# Reading side-chain swaps in a nanobody against a BrnT toxin

The starting design is a 120-residue nanobody modelled against a BrnT family toxin from Rhodobacterales. Its structures and binding effects, like those of every variant, are computational predictions, with no experimental measurements behind them.

Target sequence: MRFSWDEAKREAVLAKHGIDFVDILPMFAGRLLVIPSHRDEPRWLAIGMVDGLEYAVVFTRRGDELRLISARRAKRNERRHYHAHEP

Starting binder: DVQLVESGGGLVQAGGSLGLSCAASGTTSSSNTMGWYRQAPGKQREMVATSVLGGIFYYADSAKGRFTISRDNAKNTVYLQMNSLKPEDTAVYYCNYRTRTSIGNREDYWGQGTQVTVSS

Numbering runs sequentially along each chain rather than following an antibody scheme. The binder's CDR2 loop forms backbone hydrogen bonds with target Met1 and Phe3 and rests against Trp5, Leu25 and Pro26. From CDR3, binder Arg98, Arg100 and Arg106 reach the target's acidic Asp20, Asp23 and Asp51. All swaps are made in the template, the best binder so far.

## Tyrosine 58 to arginine, glycine 104 to isoleucine

Problem: How would these swaps change the predicted interaction with the target?

Solution: They would weaken it greatly, leaving no reliable pose. In the template, binder Tyr58 lies against target Ser4 and Trp5, while binder Gly104 only grazes target Gly18. Arginine may be a poor substitute for the aromatic ring, but either swap could be responsible.

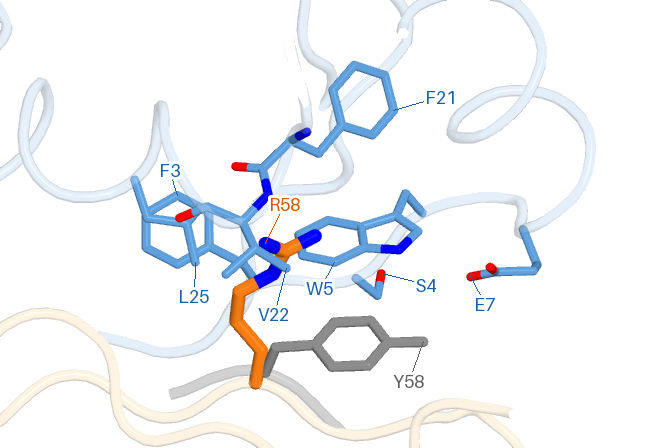
Tyrosine 58 to arginine, overlaid on the template's pose near target Ser4 and Trp5, with the old side chain gray, the new orange and target residues blue. Only one of the repeated predictions is pictured each time, with dashes for its possible hydrogen bonds; the text goes by what most predictions agree on, which may be fewer bonds.

## Phenylalanine 57 to isoleucine, glycine 104 to phenylalanine

Problem: True or false: with these swaps, the binder is predicted to bind less well than the template.

Solution: False; it is predicted to bind about as well, and the template stays. Binder Phe104 now covers target Gly18, Ile19 and Tyr55, but binder positions 55 and 57 lose their backbone hydrogen bonds to the target's first strand. Gain and loss may cancel.

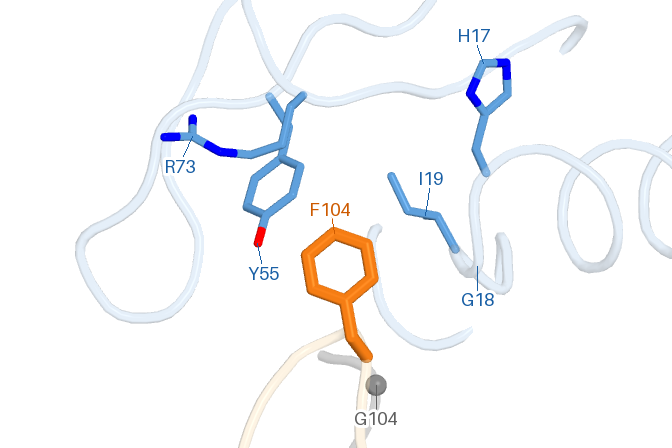
Glycine 104 to phenylalanine, with target Gly18, Ile19 and Tyr55.

## Valine 52 to methionine, arginine 100 to valine

Problem: Does this variant gain or lose predicted affinity?

Solution: It loses a great deal and finds no dependable pose. Binder Val52 normally sits against target Leu25 and Pro26, and binder Arg100 pairs with target Asp51. Valine cannot form that salt bridge, and the longer methionine may fit poorly.

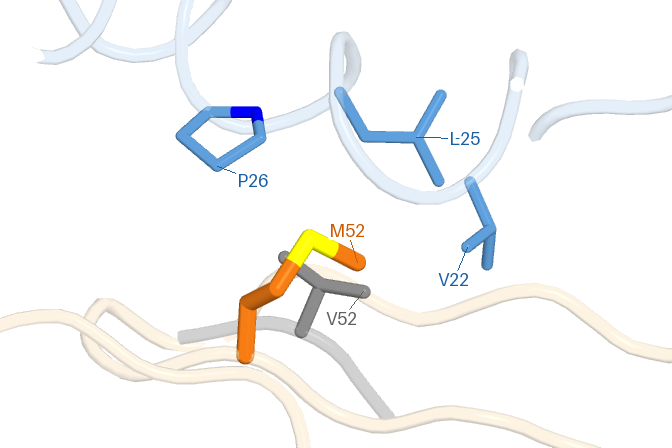
Valine 52 to methionine, with target Val22, Leu25 and Pro26.

## Threonine 33 to leucine, threonine 101 to asparagine

Problem: What would these swaps do to the modelled interaction?

Solution: They likely wouldn't change it, and neither is kept. In CDR1, binder Leu33 only brushes target Val22 and Asp23, while binder Asn101 gives up a faint touch on target Asp51. Both positions seem peripheral in this pose.

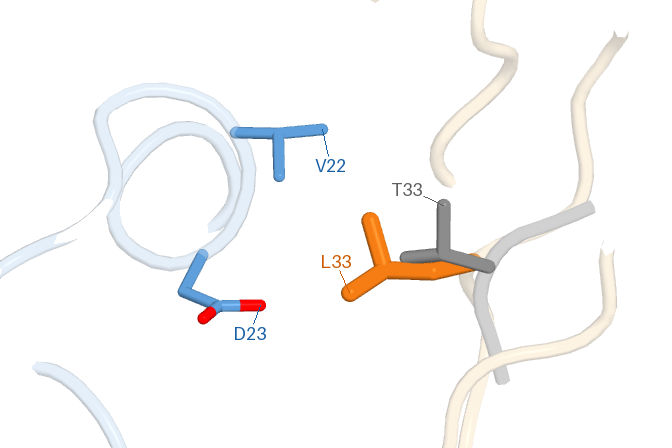
Threonine 33 to leucine, with target Val22 and Asp23.

## Valine 52 to histidine, isoleucine 56 to glutamate, arginine 100 to lysine

Problem: True or false: this variant is expected to bind less well than the template.

Solution: True, predicted binding is weaker. Binder His52 keeps target Pro26 but loses Leu25. Binder Glu56 puts a charge against hydrophobic target Phe3 and Leu25, probably at a cost. Binder Lys100 stays positive, yet its salt bridge to target Asp51 disappears, as does that of binder Arg106.

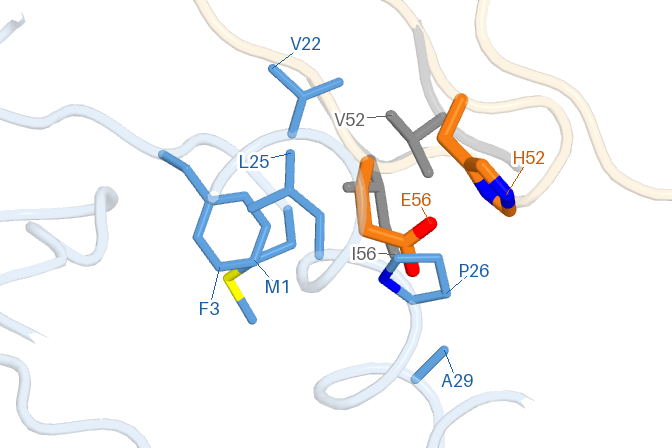
Isoleucine 56 to glutamate and valine 52 to histidine, with target Phe3, Leu25 and Pro26.

## Leucine 53 to arginine, isoleucine 103 to valine

Problem: Tell me whether this variant gains or loses predicted affinity.

Solution: It gains predicted affinity and becomes the template. Binder Arg53 keeps leucine's contact with target Pro26 and adds a salt bridge to Asp51. The smaller binder Val103 retains target Ile19 and meets Gly18, but leaves Asp23, Val50 and Tyr55. The pose shifts, breaking CDR2's backbone bonds while binder Tyr58 gains a hydrogen bond to target Trp5. The added charge pairing may help, though its share is unknown.

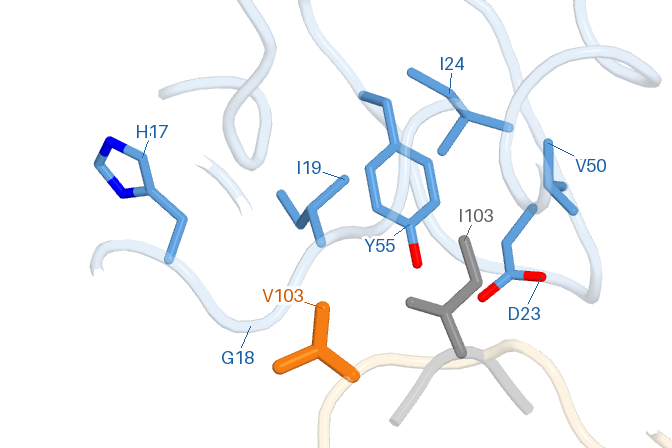
Isoleucine 103 to valine, with target Gly18, Ile19, Val50 and Tyr55.

## Serine 31 to aspartate, arginine 106 to tyrosine

Problem: How would this pair alter predicted binding?

Solution: It would weaken it. Binder Arg106 bonds to the target's Gly18 backbone and pairs with Asp23; tyrosine merely leans on Asp23, and the pose moves. Binder Asp31 loses serine's slight contact with target Asp51, perhaps through repulsion.

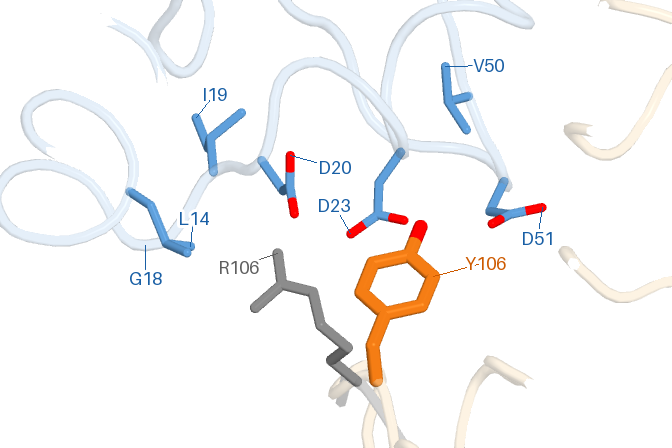
Arginine 106 to tyrosine, with target Gly18, Asp20 and Asp23.

## Tyrosine 58 to histidine, valine 103 to methionine

Problem: True or false: these swaps lower the computed affinity.

Solution: True, it is predicted to fall sharply. Binder His58 still touches target Phe3 and Trp5 but lacks tyrosine's hydrogen bond. Binder Met103 loses valine's hold on target Gly18 and Ile19, suggesting that a long, flexible chain sits badly there.

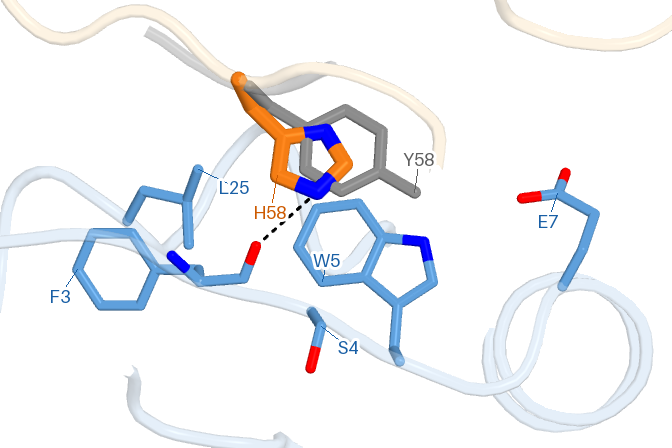
Tyrosine 58 to histidine, with target Phe3 and Trp5.

## Arginine 53 to leucine, threonine 101 to asparagine, arginine 106 to alanine

Problem: Does predicted affinity rise or fall in this variant?

Solution: It falls steeply. Binder Leu53 cannot pair with target Asp51, and binder Ala106 loses the bonds to target Gly18 and Asp23. Binder Thr101 touches target Asp23 and hydrogen-bonds to Asp51 in this template; asparagine does neither. The pose shifts and CDR2's backbone bonds return, apparently without making up the loss.

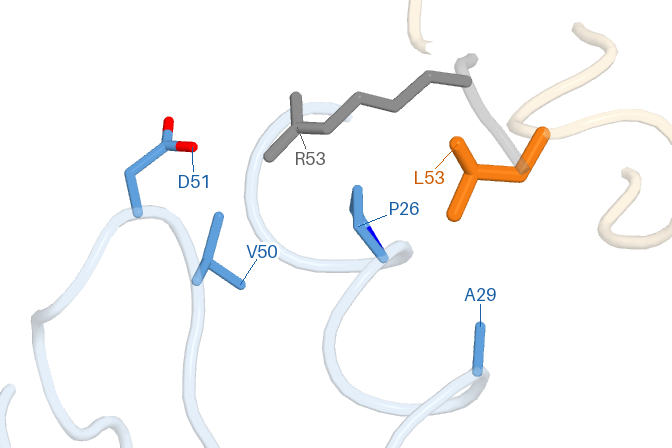
Arginine 53 to leucine, with target Pro26 and Asp51.

## Arginine 53 to proline, tyrosine 58 to lysine, arginine 98 to methionine

Problem: How would these three swaps affect the modelled interaction?

Solution: They would weaken it severely, with no trustworthy pose remaining. They remove binder Arg53's partnership with target Asp51, binder Arg98's with target Asp20 and Asp23, and the ring facing target Phe3 and Trp5. Any of these losses could matter.

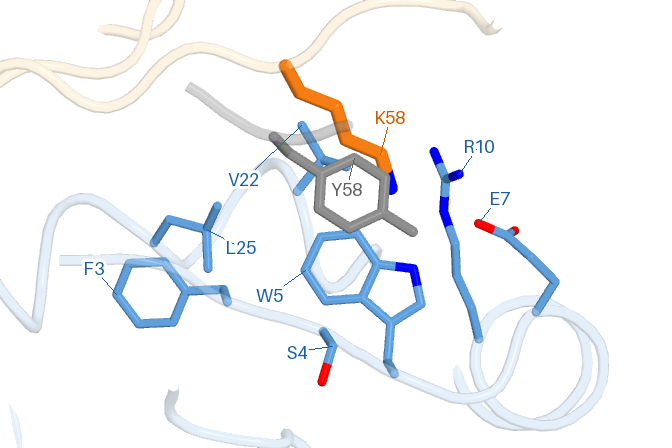
Tyrosine 58 to lysine, with target Phe3 and Trp5.

## Arginine 53 to lysine, arginine 98 to tyrosine, serine 102 to tyrosine

Problem: True or false: this variant is predicted to fall short of the template.

Solution: True, its predicted binding is much weaker. Binder Lys53 keeps the salt bridge to target Asp51 but leaves Pro26. Binder Tyr98 offers one hydrogen bond to target Asp23 in place of salt bridges to Asp20 and Asp23, probably a poor trade. Binder Tyr102 finds no lasting contact, and neighbouring Val103 loses its packing.

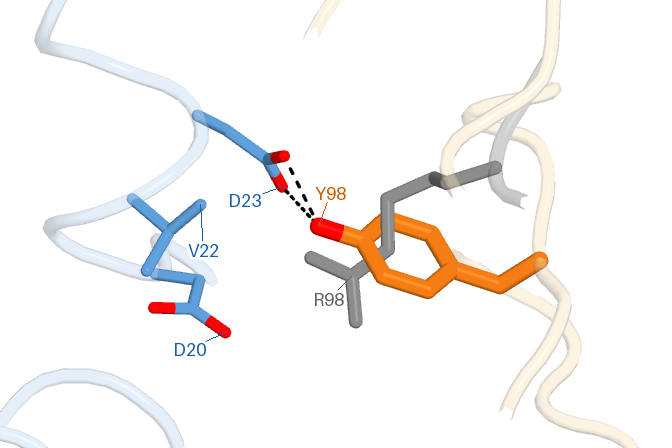
Arginine 98 to tyrosine, with target Asp20, Val22 and Asp23.

## Arginine 98 to histidine, serine 102 to tyrosine, arginine 106 to isoleucine

Problem: Tell me whether these CDR3 swaps add to predicted affinity or subtract from it.

Solution: They subtract heavily, and the pose becomes uncertain. Binder Ser102 has only slight contacts to lose, whereas both arginines pair with target Asp23. Mostly neutral histidine and nonpolar isoleucine probably leave that acidic patch poorly matched.

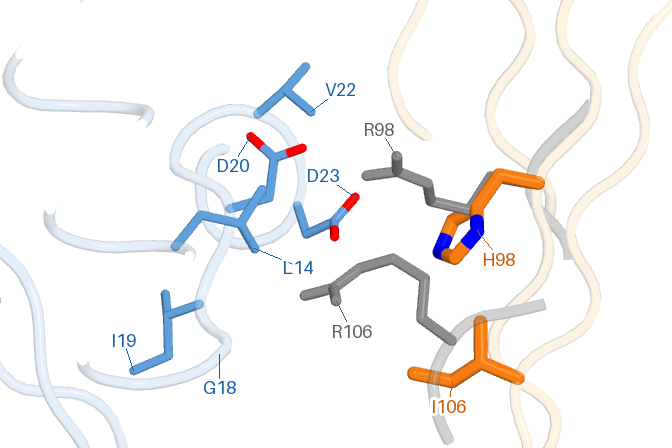
Arginine 98 to histidine and arginine 106 to isoleucine, overlaid on the template's pose near target Asp20 and Asp23.

## Isoleucine 56 to leucine, glycine 104 to phenylalanine

Problem: What would this pair do to predicted binding?

Solution: It would strengthen it, and this variant becomes the template. Binder Leu56 keeps target Phe3 and Leu25 and adds Met1. Binder Phe104 lies against target Gly18, Ile19, Tyr55 and Arg73, where glycine made no stable contact. CDR2's backbone bonds return, although binder Arg53 lets go of target Pro26 and Asp51. Unlike the earlier Phe104 variant, this one combines the ring's packing with backbone pairing, which may explain the gain.

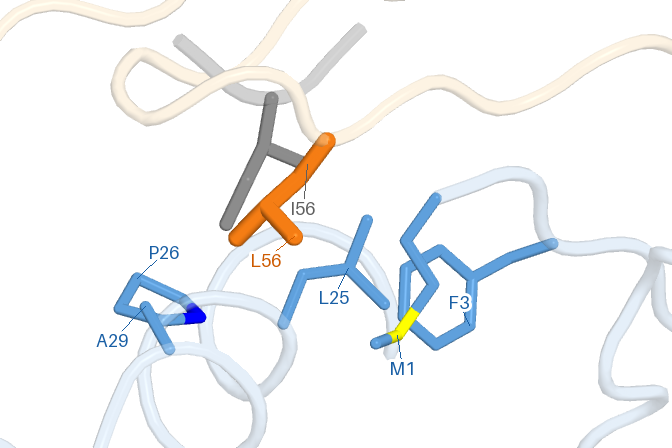
Isoleucine 56 to leucine, with target Met1, Phe3 and Leu25.

## Arginine 98 to tryptophan, arginine 106 to glutamine

Problem: True or false: with these swaps, modelled binding no longer matches the template's.

Solution: True, it is predicted to be far weaker, with no credible pose. Both replacements can donate hydrogen bonds, but neither supplies a charge for target Asp20 or Asp23. The improved packing elsewhere seems unable to compensate.

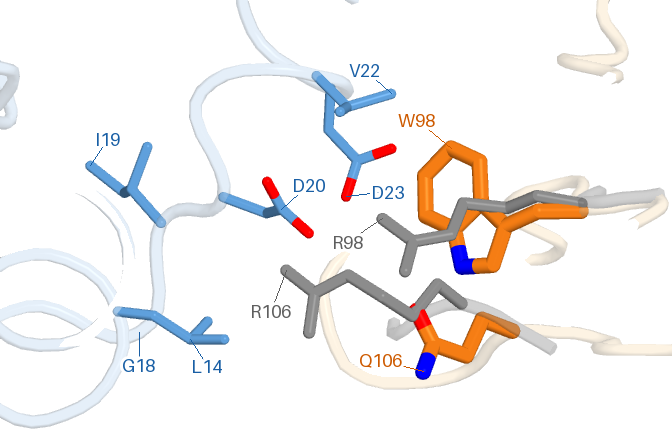
Arginine 98 to tryptophan and arginine 106 to glutamine, overlaid on the template's pose near target Gly18, Asp20 and Asp23.

## Glycine 55 to aspartate, phenylalanine 57 to isoleucine, threonine 99 to alanine

Problem: Does this variant gain or lose computed affinity?

Solution: It gains predicted affinity and becomes the template. Binder Asp55 and Ile57 preserve the backbone bonds to target Met1 and, for Ile57, Phe3. Binder position 99 has no steady contact either way. Binder Leu56 trades target Met1 for Pro26, and binder Tyr59 loses a backbone bond to target Phe3. These contacts do not explain the improvement.

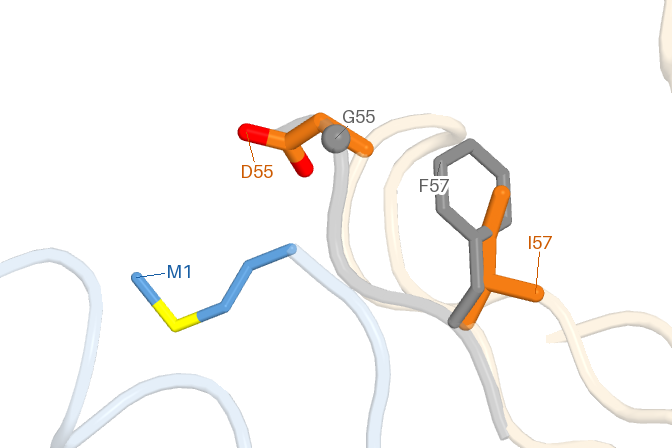
Phenylalanine 57 to isoleucine and glycine 55 to aspartate, with target Met1.

## Valine 52 to leucine, arginine 106 to asparagine

Problem: How would these swaps change the expected interaction?

Solution: They would weaken it greatly. Binder Leu52 touches target Pro26 as valine does, but binder Leu56 loses that contact. Binder Asn106 hydrogen-bonds to target Asp23, giving up the salt bridge and the bond to Gly18. The lost charge is a plausible cause, though the bulkier leucine may contribute.

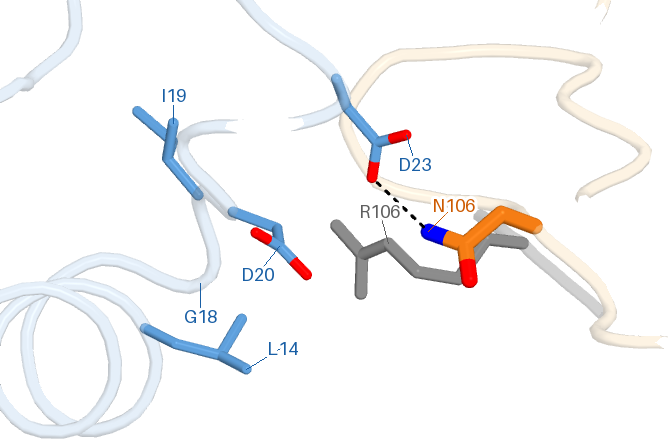
Arginine 106 to asparagine, with target Gly18 and Asp23.

## What this target wants from a binder

The best design carries Arg53, Asp55, Leu56, Ile57, Ala99, Val103 and Phe104. It is predicted to bind far better than the start, with a confidently modelled interface.

Final binder: DVQLVESGGGLVQAGGSLGLSCAASGTTSSSNTMGWYRQAPGKQREMVATSVRGDLIYYADSAKGRFTISRDNAKNTVYLQMNSLKPEDTAVYYCNYRARTSVFNREDYWGQGTQVTVSS

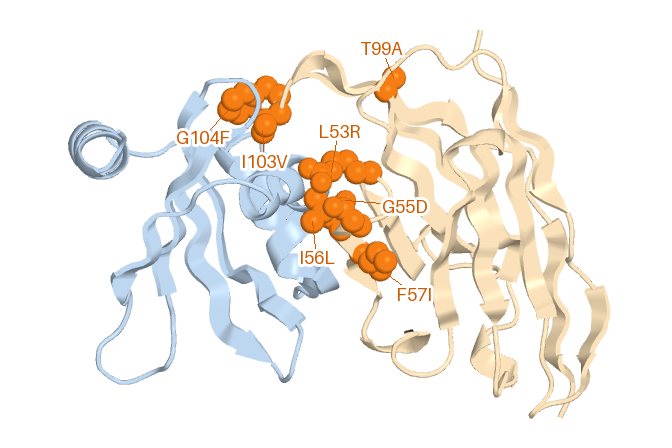
The final complex, with the target pale blue, the binder pale orange and side chains that differ from the start as orange spheres.

Every variant combines swaps, so individual preferences are inferences. The predictions favor arginines at binder positions 98, 100 and 106, facing target Asp20, Asp23 and Asp51. They also favor compact Val103 beside aromatic Phe104, covering the surface around target Ile19 and Tyr55.

In CDR2, they favor binder Val52 against target Pro26, hydrophobic Leu56 against target Phe3 and Leu25, and Tyr58 against target Trp5. Binder positions 55 and 57 bond through their backbones and tolerate different side chains. In the framework, binder Met47 rests on target Arg10 and Val22, while binder Asp61 and Lys64 pair with target Arg67 and Glu65; these positions go untested.

The predictions argue against replacing those three CDR3 arginines or Tyr58, enlarging Val52, putting a charge at binder position 56, or placing methionine at 103.